Mutating a minibinder against a BLUF domain-containing protein

The target is a BLUF domain-containing protein from Pseudotabrizicola, possibly a single domain of it.

Target sequence: MFHHLAYTSAAPEPLCPDRLADLLEVSVRNNTRDGITGVMLYHDQSFFQVLEGERCAVERCYMRILGDTRHVGVLRLWNQPVDERVFSHWAMGYAGPDPLYGYKGPAQDCLTRLLRLAGGSAANEPVALALTRQMYNRFRFGMMRYGGPILT

Starting binder: SEEMREALSEVQAKLVKVIVDALFTDRRVAEVAVEALNIVFDIKNAKPEEMDELLEKLKEAIKKMEGHEPLRKLAKELKEIRKELKKEVEANS

Predicted structure:
Amino acid sequence: MFHHLAYTSAAPEPLCPDRLADLLEVSVRNNTRDGITGVMLYHDQSFFQVLEGERCAVERCYMRILGDTRHVGVLRLWNQPVDERVFSHWAMGYAGPDPLYGYKGPAQDCLTRLLRLAGGSAANEPVALALTRQMYNRFRFGMMRYGGPILT
Amino acid sequence: SEEMREALSEVQAKLVKVIVDALFTDRRVAEVAVEALNIVFDIKNAKPEEMDELLEKLKEAIKKMEGHEPLRKLAKELKEIRKELKKEVEANS
């Protein structure tokens, strides 16, 4: 039995691409160690993340995030069992929308695969994937018009 | 029942959309919708002995939803679903 835990949070200061890449490399390393897979979105200081794995591992990872000063305003959106892994290709995939210029780490190419996974009907889509897709759309279109940080 | 599971899945999808929008407009609405979303999921996957407690949690979540305009239509939908689920539980006890 696997578990999905989804949350939003913010960085206290804007992350340049190099800092974001460093955070992704740490996440990939830690998640590989802990048997966690998942996805991260980042836009304008706002994070969205899904952690996937054994319940205890996912919950321990989340507790570390709650104590981490690099994350503020943490709001848990989802914490439920799932029958099989959805994000199994990445210890931590990165789907943007903010670019990672020149980054070649294992987190890349997540967006293309995420869009393929999200092609089903709403009734069949795992909730964590639906959240990811809707958050991606909101970050991307919010960039253009009315979006702002979700720090409050 | 399968009809109620499908109805809950449709409400689940609507709650996801409301949550994401509310994160950028009113965090209080997002928090109420998140609670409801998780209760709806628990009900969809509940064992018969868990259902009475979950339906009471849903009743309380619906009350909170009614306090927020973006959630009132969904609260009404969930109210009707809850009524049907209570009938099913009583018919099977």

Every structure and binding outcome here comes from computation, not experiment.

The first mutant is V20->Y, in the binder's first helix, where valine rests against the target's helical residues Q134, M135 and R138. Predicted binding is much weaker than for the starting design, which remains the incumbent. The mutant cannot be placed on the target with confidence, so its contacts are unknown. A space that suits a compact valine probably has no room for a tyrosine ring.

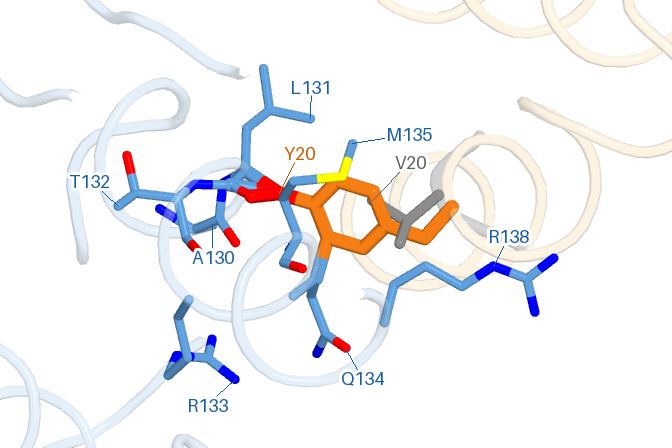
V20->Y near the target's Q134, M135 and R138, with the old side chain in gray, the new one in orange and target residues in blue. Here and below, any dashes link polar atoms that lie close in one sampled model; the description keeps to bonds found in a majority of the models.

Q12->K changes a first-helix glutamine that lies against the target's V127. The modelled interaction gets much weaker. Lysine keeps that contact and adds a hydrogen bond to the target's E125 backbone, but in the binder's second helix E31 leaves the target's L75 and N38 loses its bond to the L77 backbone. A local gain seems to come at the expense of the fit elsewhere.

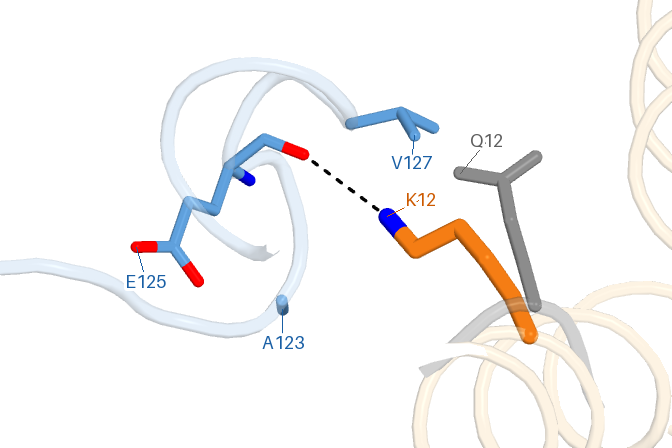
Q12->K beside the target's A123, E125 and V127.

K17->G removes a first-helix side chain that only grazes the target's Q134. This mutant is predicted to bind better and becomes the incumbent. Glycine itself makes little contact, and the binder's V16 slips off Q134, but the binder's L23 and R27 now hydrogen-bond to the backbone of L151 in the target's C-terminal tail. Glycine usually destabilizes helices, so the gain is surprising; it may reflect a small adjustment in how this helix sits.

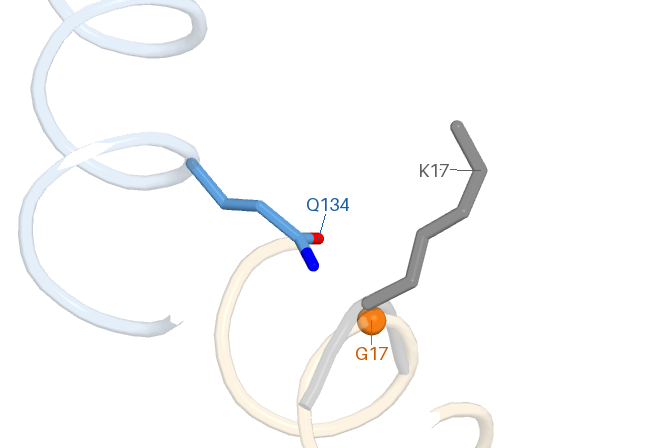
K17->G beside the target's Q134.

In the second helix, R27->K replaces an arginine that lies against the target's L75 and T152 and hydrogen-bonds to the backbones of G73 and L151. Predicted binding is far weaker than the incumbent's. Lysine just brushes G73 and L75, and the backbone bonds from binder L23 to target L151 and from binder N38 to target L77 vanish. The charge is unchanged, so arginine's reach and its broad, hydrogen-bonding guanidinium group are probably what matter.

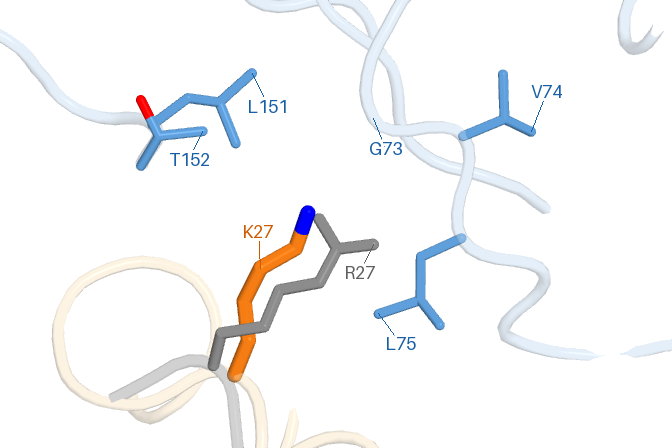
R27->K with the target's G73, L75, L151 and T152.

One turn along, E31->M changes a glutamate that leans on L75 in a target strand. The mutant is predicted to bind worse, and the incumbent stays. Methionine still touches L75 and the binder's V16 regains Q134, but the binder's L23, R27 and N38 lose hydrogen bonds to the target's L151, G73 and L77, respectively. Although methionine looks a natural partner for leucine, glutamate may help hold the nearby R27 in position.

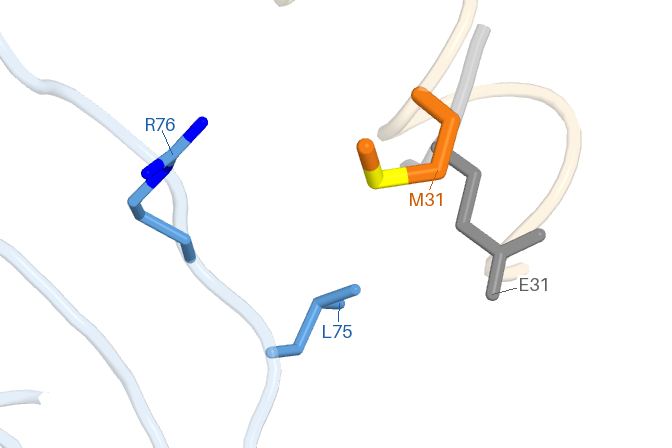
E31->M beside the target's L75 and R76.

L23->G strips a leucine, late in the first helix, that touches both the target's strand residue L77 and its helical M135 while making a backbone bond to L151. The modelled interaction becomes much weaker. Glycine only skims the target's T8 and L75. The binder's I19 moves onto L77 and F24 onto T8, but F24 loses I150 and R27 loses its bonds to G73 and L151. Leucine apparently fills a hydrophobic gap between strand and helix that its neighbors cannot cover.

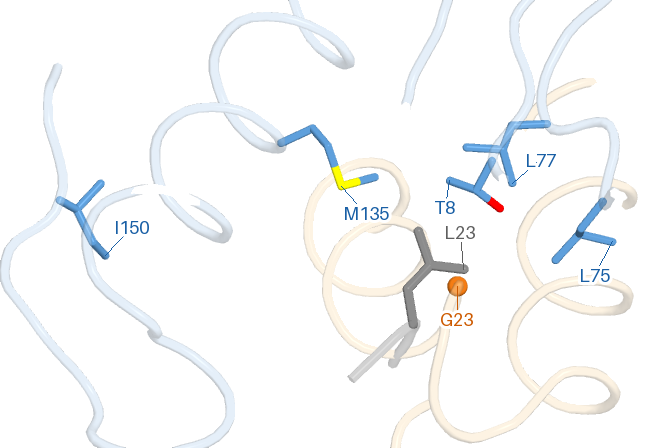
L23->G among the target's T8, L75, L77 and M135.

Next door, F24->K replaces a ring nestled among the target's M135, R138, F139, P149 and I150. Predicted binding is much weaker. Lysine makes only glancing contact with R138 and M143, the binder's Q12 comes off V127, and the bonds to the target's L151 are lost. A flexible, positive side chain is probably a poor match for a largely nonpolar site bordered by an arginine.

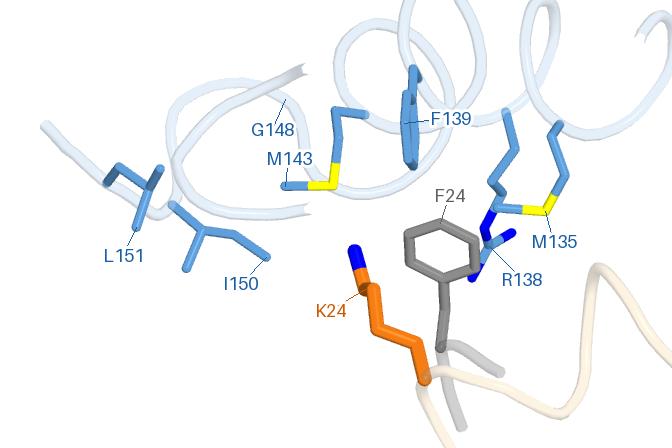
F24->K with the target's M135, R138, F139 and M143.

F24->Q puts a neutral polar residue in place of the same ring. It too is predicted to bind far worse. Glutamine hardly reaches the target's S46 and R138, the binder shifts on the target, and the bonds to L151 again disappear. Charge alone therefore seems an insufficient explanation for the lysine result: both mutants give up a broad hydrophobic surface.

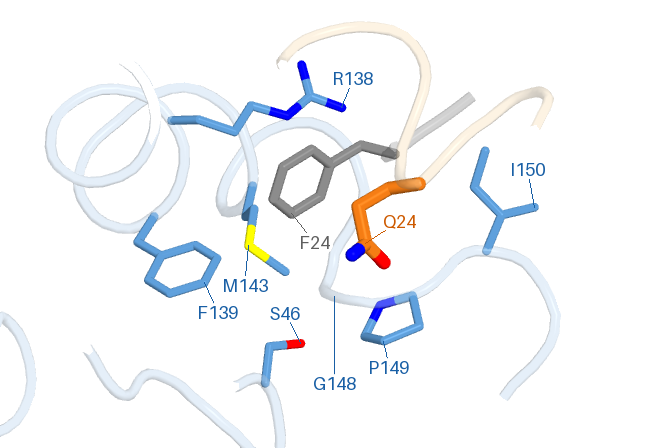
F24->Q with the target's S46, R138 and F139.

F41->I changes a second-helix phenylalanine that rests on the target's strand residues W78 and Q80. The modelled interaction gets much weaker, and no reliable bound arrangement emerges. Isoleucine is also hydrophobic, but it branches close to the backbone and may fit poorly where a flat ring can be accommodated.

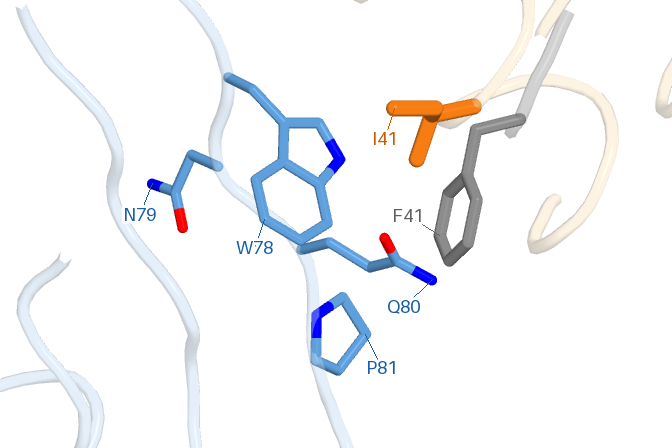
F41->I beside the target's W78 and Q80.

D42->N removes the charge from a second-helix aspartate at the fringe of the target's Q80. Predicted binding is about the same, and the mutation is not kept. Asparagine forms a hydrogen bond to Q80, while the binder's L23 and R27 lose theirs to L151 and F24 leaves I150. The gain and losses may cancel, or none may count for much.

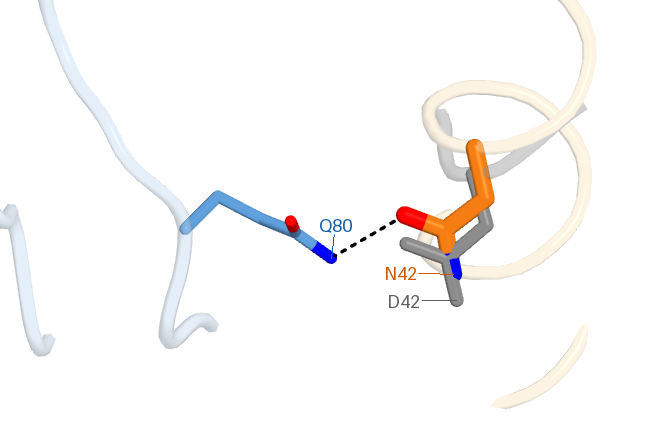
D42->N beside the target's Q80.

F41->G removes the ring lying on the target's W78 and Q80 altogether. Predicted binding is stronger, and this mutant, which also carries K17->G, is the new incumbent. Glycine has little contact of its own, but the binder's L37 now reaches the target's V127, and N38 gains hydrogen bonds to the N79 backbone and, through its own backbone, to Q80. The bonds to L151 and the F24 contact with I150 are lost, suggesting that these tail contacts are dispensable. Removing the side chain probably lets the second helix settle closer to the strand.

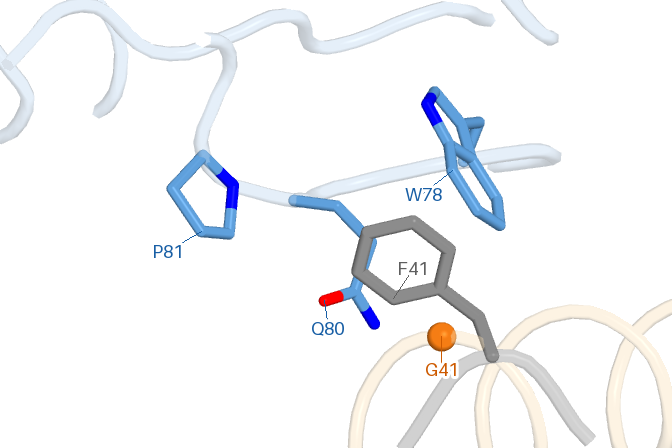
F41->G with the target's W78, Q80 and P81.

T25->V swaps a first-helix threonine, in marginal contact with the target's I150, for a nonpolar residue of similar shape. The modelled interaction is essentially unchanged, so threonine stays. Valine merely brushes the target's R138, and this position seems too peripheral for the hydroxyl group to matter.

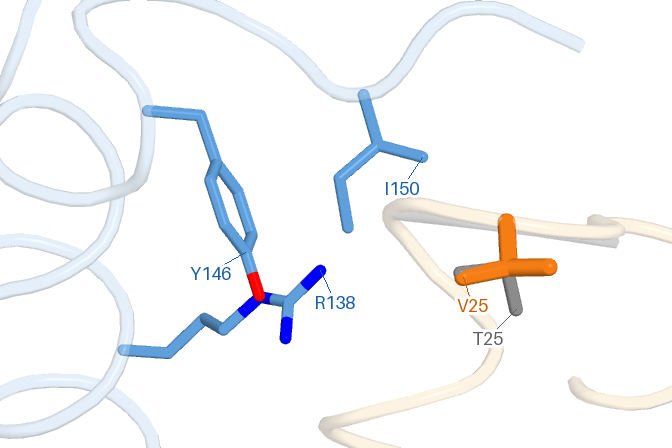
T25->V near the target's R138 and I150.

G41->L restores a side chain where the incumbent's glycine sits lightly by the target's W78 and Q80. The mutant is predicted to bind much worse. Leucine contacts Q80 and V127, but the binder's L37 loses W78 and V127, and L23 loses L77. It appears to act as a wedge. Size is not the whole story, since phenylalanine is tolerated here: both branched aliphatic residues fare badly, and having no side chain fares best.

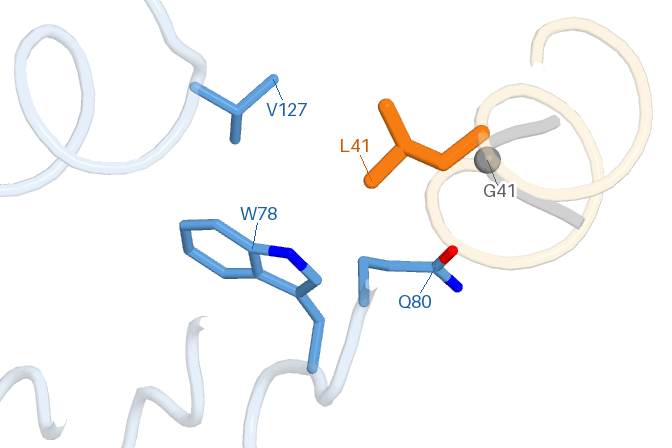
G41->L with the target's W78, Q80 and V127.

L23->R replaces the leucine spanning the target's L77 and M135, whose backbone now bonds to I150. Predicted binding is far weaker. Arginine hydrogen-bonds to the target's T8 and the G73 backbone and lies against L75, which the binder's R27 no longer touches. As with glycine, the leucine's hydrophobic contacts are gone, and new polar bonds apparently cannot replace them.

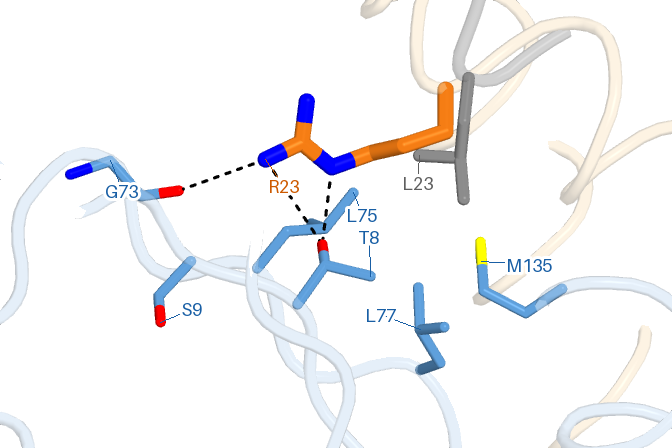
L23->R with the target's T8, G73, L75, L77 and M135.

A13->R lengthens a first-helix residue that scarcely meets the target's Q134. Predicted binding holds about level, and the incumbent is retained. Arginine reaches the target's A123 backbone with a hydrogen bond, but such a bond at the rim probably gains little over one to water.

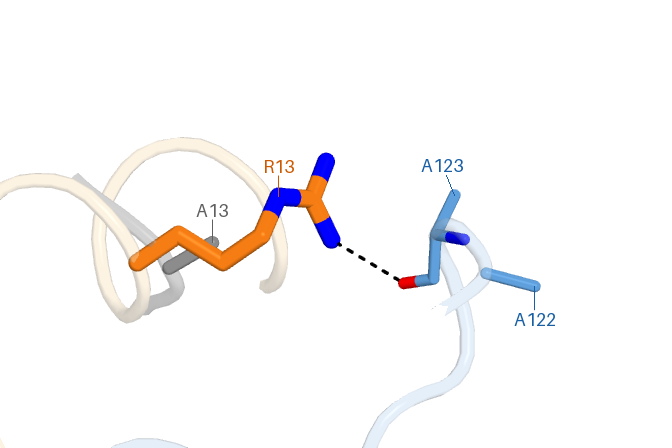
A13->R beside the target's A122 and A123.

The best design carries K17->G and F41->G. It has a confidently modelled interface and is predicted to bind far better than the starting design.

Final binder: SEEMREALSEVQAKLVGVIVDALFTDRRVAEVAVEALNIVGDIKNAKPEEMDELLEKLKEAIKKMEGHEPLRKLAKELKEIRKELKKEVEANS

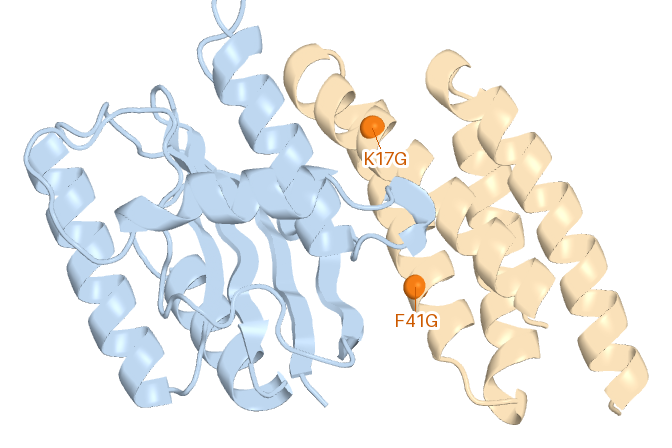
The final complex, with the target in pale blue, the binder in pale orange and the changed positions as orange spheres.

The predictions favor a hydrophobic core on the binder's first helix: a compact V20 against the target's Q134, M135 and R138, L23 bridging L77 and M135, and an aromatic F24 against M135, R138 and F139. Glutamine is preferred to lysine at binder position 12, beside the target's V127, and glycine to lysine at 17.

On the second helix, they favor arginine at 27 and glutamate at 31, both against the target's L75, and glycine at 41. That glycine seems to let the binder's L37 reach both W78 and V127, and its N38 hydrogen-bond along the strand from L77 to Q80. The binder's V16, V34, L37 and N38 all sit in the interface but were never varied.

The modelled results argue against a bulky ring at binder position 20, polar residues at 23 or 24, glycine at 23, and branched aliphatic side chains at 41. The changes tried at the peripheral positions 13, 25 and 42 make little predicted difference, even when they add a hydrogen bond.